The starting design was a 63-residue minibinder that laid three strands and a helix against its target, a sarcosine oxidase subunit gamma family protein from Alphaproteobacteria.

Target: MANPLYQPDAAEEPVLSLPAISMLKAAPLGRFSFRGRKAAQDAAAKALGFDLPQQPLTAAESSGKAALWLGPDEWLLLAPEDDTEALQAAMTQAIGDAPHALVDISHRQEALIVTGDKAEWLLNSGIPIDLDVSAFPVGMVTRTLFHKAPVMLWRIGDDSFVVEAWGSFMDYVAGLLAEPATELQAA

Starting design: GLGRFRLLLAIPFDGYPTGFRYVWLAFRSPSGEEYYVARAIPEDADLEEVTEEVREDVEEMVS

Folding the sequences together gives this model.
Amino acid sequence: MANPLYQPDAAEEPVLSLPAISMLKAAPLGRFSFRGRKAAQDAAAKALGFDLPQQPLTAAESSGKAALWLGPDEWLLLAPEDDTEALQAAMTQAIGDAPHALVDISHRQEALIVTGDKAEWLLNSGIPIDLDVSAFPVGMVTRTLFHKAPVMLWRIGDDSFVVEAWGSFMDYVAGLLAEPATELQAA
Amino acid sequence: GLGRFRLLLAIPFDGYPTGFRYVWLAFRSPSGEEYYVARAIPEDADLEEVTEEVREDVEEMVS
Repeated sequence: MANPLYQPDAAEEPVLSLPAISMLKAAPLGRFSFRGRKAAQDAAAKALGFDLPQQPLTAAESSGKAALWLGPDEWLLLAPEDDTEALQAAMTQAIGDAPHALVDISHRQEALIVTGDKAEWLLNSGIPIDLDVSAFPVGMVTRTLFHKAPVMLWRIGDDSFVVEAWGSFMDYVAGLLAEPATELQAA
Repeated sequence: GLGRFRLLLAIPFDGYPTGFRYVWLAFRSPSGEEYYVARAIPEDADLEEVTEEVREDVEEMVS
């Protein structure tokens, strides 16, 4: 999947680079936590240029932006880092006084891009859900747990996932993913 | 037991590959943290049984 939003951060060393598994830190993004009911959702959609996904566990993407369903009346909104201020201004103006919450979480969230034949195996070391493509297809996104850390998991390709968490959890997440991977090196 | 997680919401839904339904669950811990888990479940699964199973899993993971 050509997802222009989650790209490897070229300034960072790979966390893990093996034939069976690659784990890369994602470059900075514009990120908003959005909550609102119908009026705020319709206004947000106008500012974004596309409708917010209403089906659980789905995402909508258009023109380099995305909206990910995280729960009833709650979405993660994504944009290129350079577009963050413009999107915030457009959203704020469009929504006006309709009840809502729009919080810039760009600098509180970090993400890993996990790719490879063993990506499902590695993620299942700490995520307690069936990650087989038949049960967690490409395009599916959800909040869940990796061990004790709340994470957002998005399957962006047959062997590729985004794992996003609060920055304060990211060393924990990356470290615990790297531990089982040592078994792949020893083999 | 003491300090059980409280179910806030359960949303069963279809919309992904055949042979599975899904449930999205939200829980609140005794200390007020919220946790979310989705699971693929068989079409005829007992939602109450799945909910309790997931509650126990979440309780174990975060304890």

The binder's first two strands covered target P56, L57, W69 and P72, while binder Y16 and Y22 hydrogen-bonded to the target backbone. The third strand met target R143, and the helix rested on target P128, L145 and H147. All structures and outcomes here were computed predictions, untested by experiment. Each variant was made by editing the working design, the best binder up to that point.

## Variant 1: positions 36 and 58

Following Y to Q at position 36 and V to L at position 58, the binder was predicted to bind far more weakly. Binder Y36 had lain against target R143, and binder V58 against target L145. The variant could not be placed reliably, so its contacts offered no explanation.

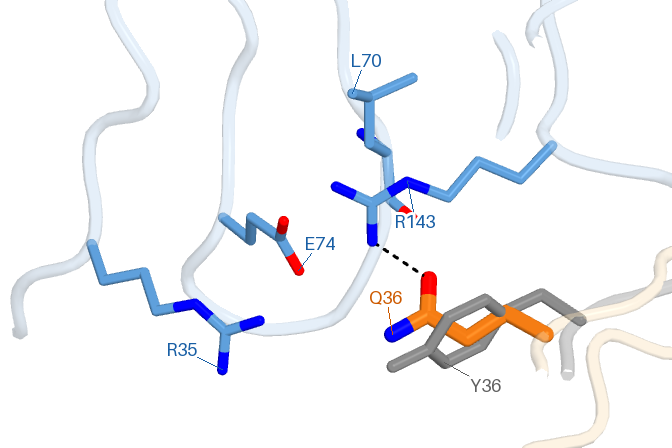
Y to Q at position 36 near target R35 and R143, with the old side chain gray, the new one orange and target residues blue. Here and below, any dashes link polar atoms that lie close in one sampled model; the discussion ignores those that don't recur across predictions.

## Variant 2: positions 22 and 36

With Y to F at position 22 and Y to Q at position 36 introduced, predicted affinity fell sharply. Binder Y22, on the second strand, had hydrogen-bonded to the backbone of target A135. Phenylalanine lacks the necessary hydroxyl, but no dependable pose emerged, and either edit could have been responsible.

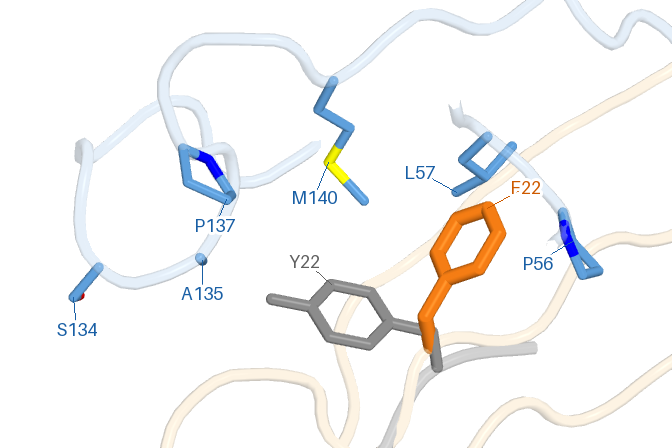
Y to F at position 22, laid onto the earlier pose, near target A135 and M140.

## Variant 3: positions 11 and 61

When it carried I to L at position 11 and M to E at position 61, the binder was expected to trail the working design badly. Binder L11 met target W69 instead of P72. In the helix, E61 hydrogen-bonded to target H147 but gave up methionine's contacts with target P128 and L145, suggesting that charge suited this largely nonpolar patch poorly.

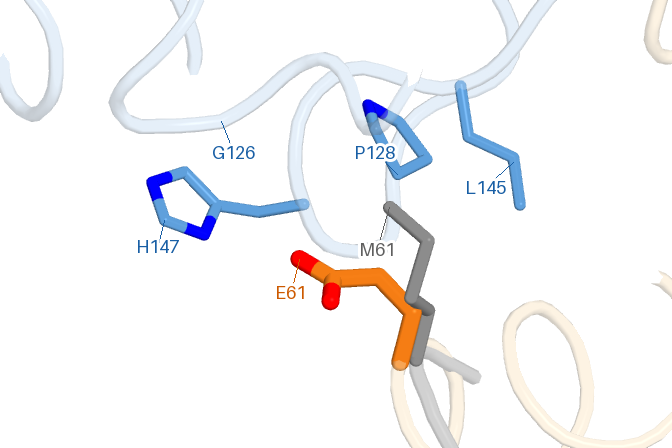
M to E at position 61, with target P128, L145 and H147.

## Variant 4: positions 22 and 36

Under Y to M at position 22 and Y to Q at position 36, modelled binding was far worse. The edits removed aromatic rings that had touched target M140 and R143, respectively, and no reliable pose remained. Every variant with binder Q36 had fared this way, though that edit was never tested alone.

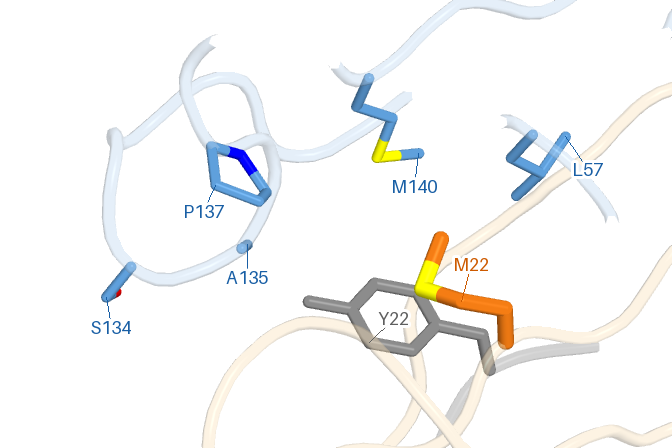
Y to M at position 22, with target L57, A135 and M140.

## Variant 5: positions 22 and 62

In this variant, Y to W at position 22 and V to Q at position 62 made the modelled binder much less sticky. Tryptophan may have been too bulky beside target A135, or glutamine too polar to replace valine on target L145. The pose was too uncertain to tell.

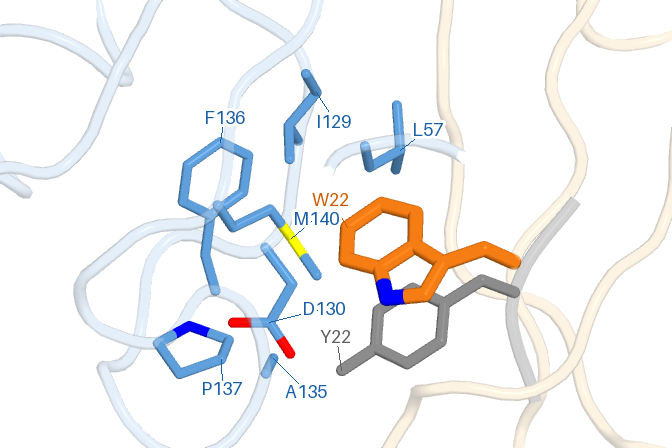
Y to W at position 22, with target I129, A135 and M140.

## Variant 6: positions 11 and 17

After I to M at position 11 and P to I at position 17, the binder showed a large loss in predicted affinity. Its residue 11 moved from target P72 to P56 and W69, and its loop residue 17 from target P137 to S134 and A135. Binder D14 lost its backbone hydrogen bond to target Q55. Removing proline may have loosened the loop.

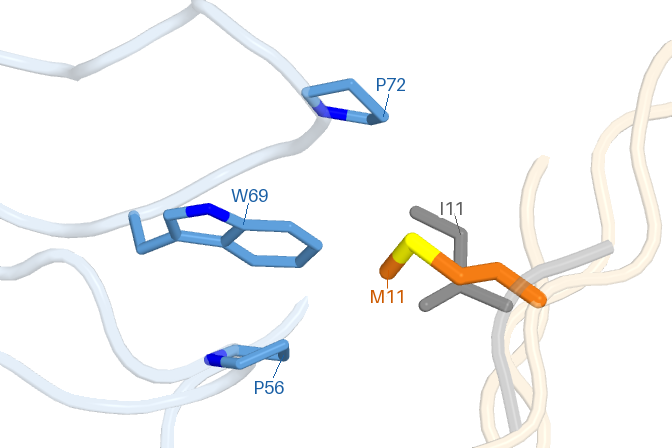
I to M at position 11, with target P56, W69 and P72.

## Variant 7: positions 9 and 15

Following L to E at position 9 and G to F at position 15, the binder was predicted to bind more strongly. Glycine, in the first strand, had only grazed target Q55, whereas phenylalanine covered target L57, T58, P137 and M140. This new packing probably outweighed the lighter contact of binder E9 with target P72. The variant replaced the start as the working design.

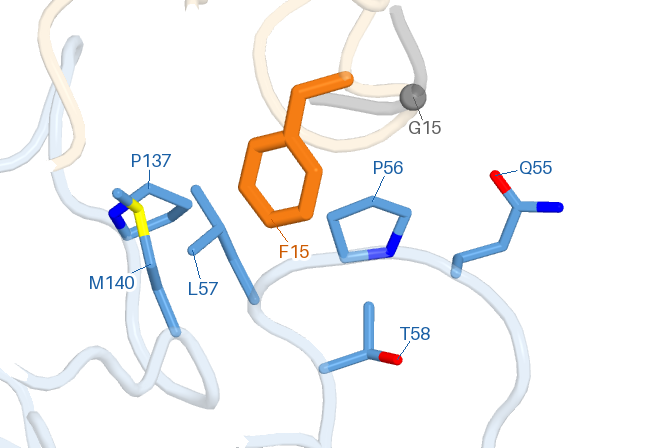
G to F at position 15, with target L57, T58, P137 and M140.

## Variant 8: positions 36 and 61

With Y to W at position 36 and M to W at position 61 introduced, computed affinity dropped steeply. Both tryptophans kept the old partners, and they added target P150 and G126, respectively. However, binder Y35 lost target P150 and binder V58 lost target L145, so the large rings may have displaced their neighbours.

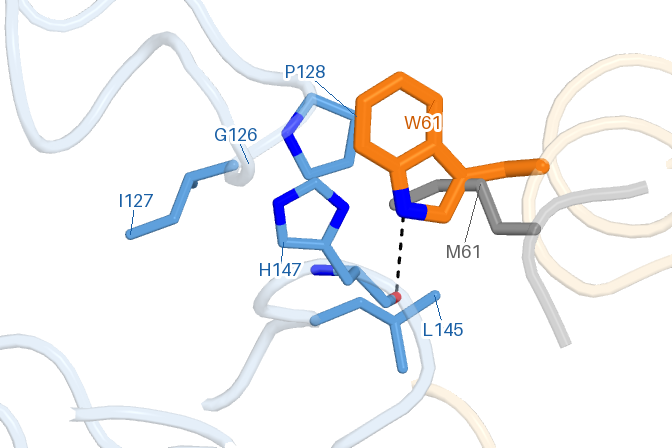
M to W at position 61, with target G126, P128, L145 and H147.

## Variant 9: positions 15 and 57

When it included F to Y at position 15 and D to Q at position 57, the binder was expected to outbind the working design. Its Y15 kept phenylalanine's partners, while Q57 in its helix reached target P128, where aspartate had made no lasting contact. A longer, neutral side chain plausibly lay better against proline. Both edits were kept.

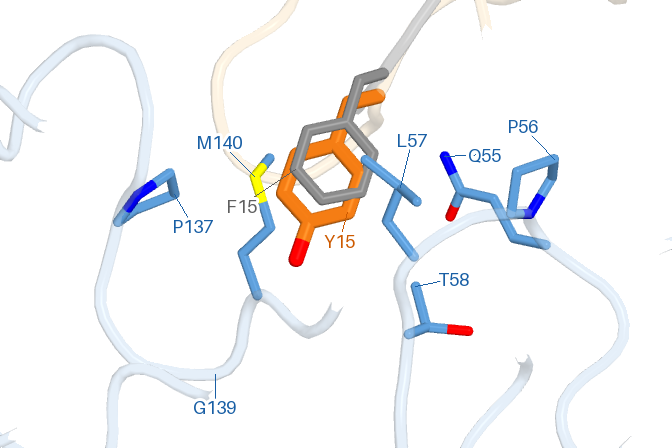
F to Y at position 15, with target L57, P137 and M140.

## Variant 10: positions 35 and 62

Under Y to Q at position 35 and V to R at position 62, predicted binding was much worse. Binder Q35 held target L145 but lost P150, and binder R62 brought positive charge beside target K148. Binder M61 also slipped off target L145, suggesting that the nonpolar cluster around this leucine had been disturbed.

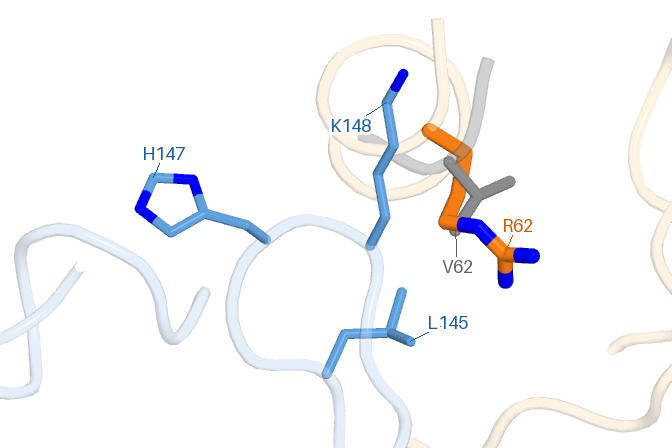
V to R at position 62, with target L145, H147 and K148.

## Variant 11: positions 16 and 38

Here, Y to E at position 16 and A to V at position 38 made the modelled binder stickier. Alanine, on the third strand, had touched only target L57. Valine also reached target I129 and T142, probably filling spare room. Binder E16 gave up tyrosine's contact with target Q55, apparently an affordable loss. Both edits entered the working design.

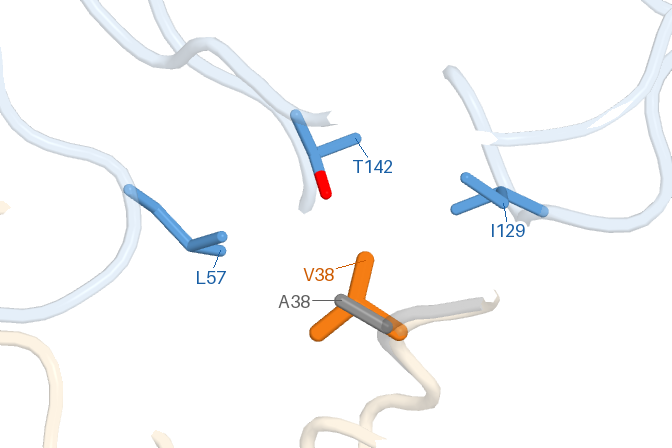
A to V at position 38, with target L57, I129 and T142.

## Variant 12: positions 18 and 34

After T to V at position 18 and E to Y at position 34, the binder lost predicted affinity. Valine touched target P137 as threonine had, and binder residue 34 had no steady partner in either form. Binder F20 left target A135, but the contacts otherwise explained little.

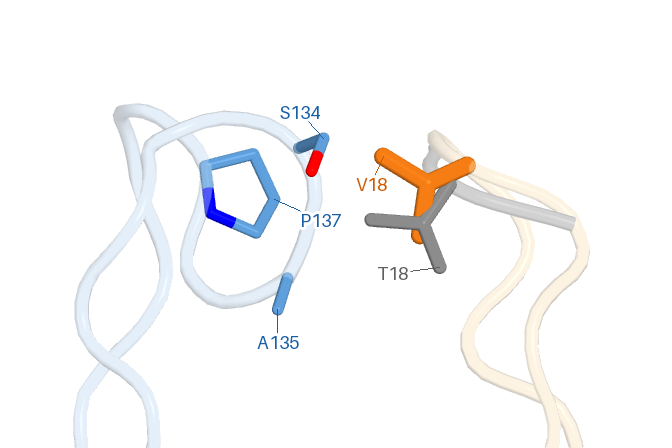
T to V at position 18, with target S134, A135 and P137.

## Variant 13: positions 36 and 39

Following Y to D at position 36 and R to M at position 39, the binder was predicted to bind more weakly, in a different pose. Its residue 36 traded packing against target R143 for a backbone hydrogen bond to target R35. Binder R39 had only brushed target P128, whereas M39 lay across target R143, T144, L145 and P150. The new arrangement apparently did not compensate for the old.

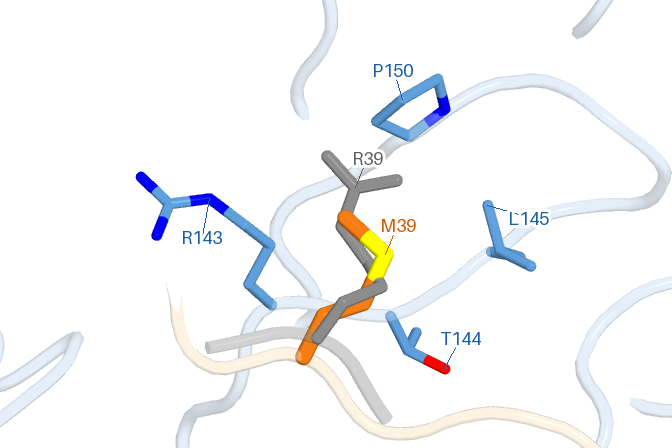
R to M at position 39, with the old binder laid onto the new pose, near target R143, L145 and P150.

## Variant 14: positions 35 and 37

With Y to I at position 35 and V to I at position 37 introduced, computed affinity fell. Binder I37 simply kept valine's contact with target P128. Binder I35 held target L145 but lost P150, as glutamine had, suggesting that tyrosine's reach helped it span both.

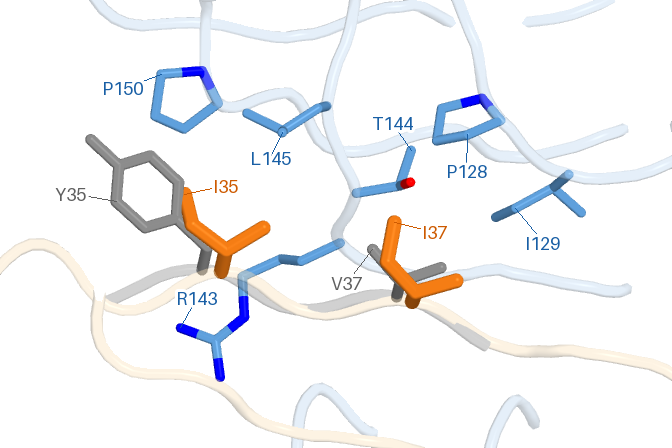
Y to I at position 35 and V to I at position 37, with target P128, L145 and P150.

## Variant 15: positions 9 and 15

When it carried E to M at position 9 and Y to E at position 15, the binder was expected to fall far behind the working design. Its residue 9 stayed on target P72, but its E15 lost target L57 and P137 and scarcely reached M140. Losing the ring over this nonpolar surface was the likelier cause.

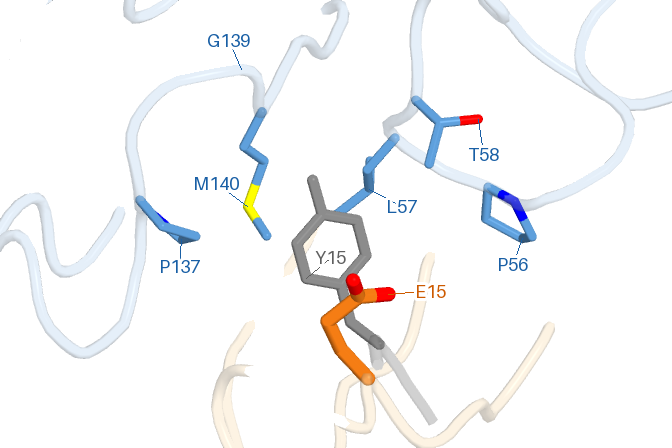
Y to E at position 15, with target L57, P137 and M140.

## Variant 16: positions 18 and 61

Under T to D at position 18 and M to A at position 61, modelled binding was far worse. Aspartate let go of target P137, while alanine lost target P128 and only skimmed L145 and H147. New hydrogen bonds elsewhere seemingly could not replace that packing.

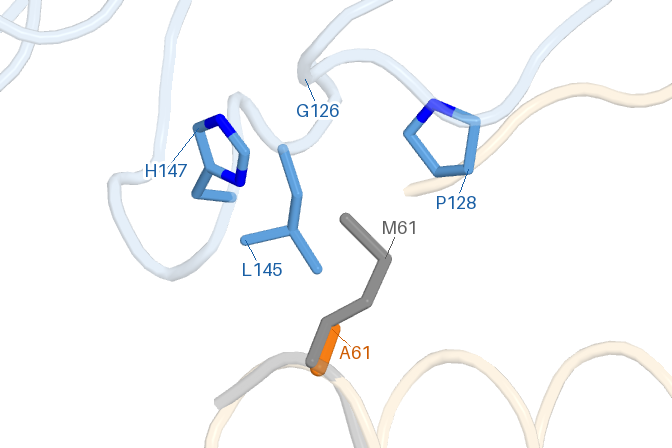
M to A at position 61, with target P128, L145 and H147.

## Variant 17: positions 13 and 61

In this variant, F to Y at position 13 and M to R at position 61 left the modelled binder far less sticky. Binder Y13 stayed on target P56 and L57. Binder R61 hydrogen-bonded to the backbone of target G126 but left target L145 and H147, making it the more probable cause.

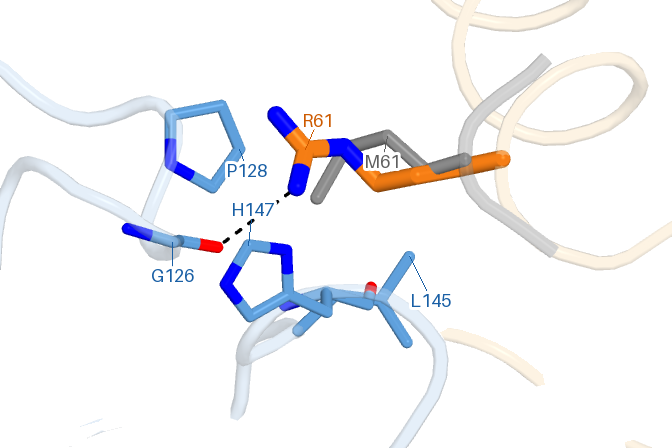
M to R at position 61, with target G126, P128, L145 and H147.

## Variant 18: positions 22 and 38

After Y to V at position 22 and V to M at position 38, the binder showed a loss in predicted affinity. Its residue 22 lost both the hydrogen bond to target A135 and the contact with target M140. Binder M38 picked up that methionine, but apparently could not stand in for the tyrosine.

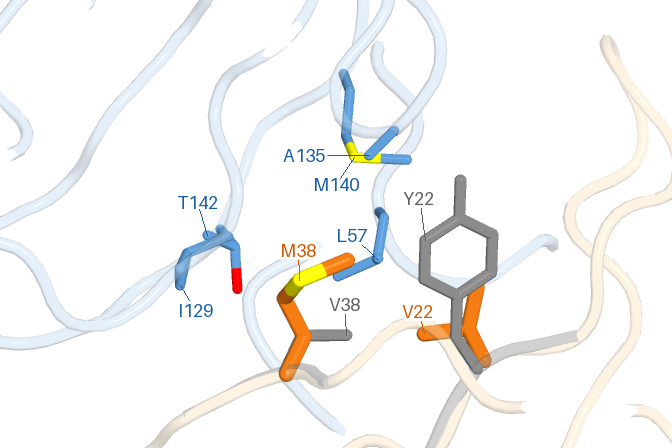
Y to V at position 22 and V to M at position 38, with target L57, A135 and M140.

## The resulting design

The best design was variant 11, which carried E9, Y15, E16, V38 and Q57 and was predicted to bind far better than the start, with a confidently modelled interface.

Final design: GLGRFRLLEAIPFDYEPTGFRYVWLAFRSPSGEEYYVVRAIPEDADLEEVTEEVREQVEEMVS

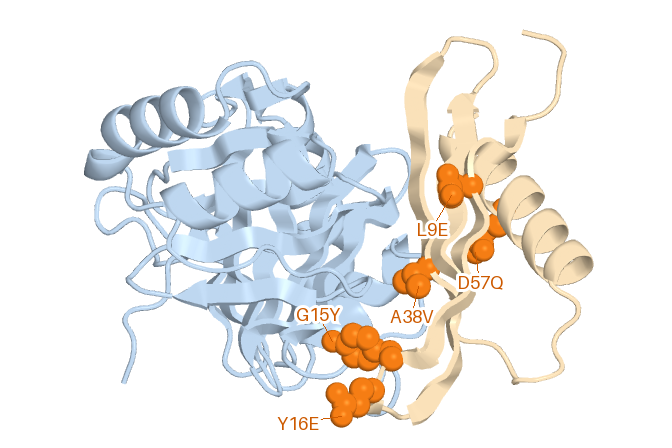
The final complex, with the target pale blue, the binder pale orange and side chains that differ from the start as orange spheres.

Because edits came in pairs, preferences at single positions remained inferences. The predictions favored an aromatic ring at binder position 15 over target L57, P137 and M140, a tyrosine at binder position 22 bonding to the backbone of target A135, and a compact valine at binder position 38. They also favored keeping binder Y35 across target L145 and P150, binder Y36 against target R143, and the nonpolar binder residues V58, M61 and V62 around target L145. Binder I11, F13 and W24 completed the interface near target P56 and P72.

The predictions argued against removing the interface tyrosines, placing charged, very small or very bulky side chains at binder position 61, and trading close nonpolar packing for an extra hydrogen bond.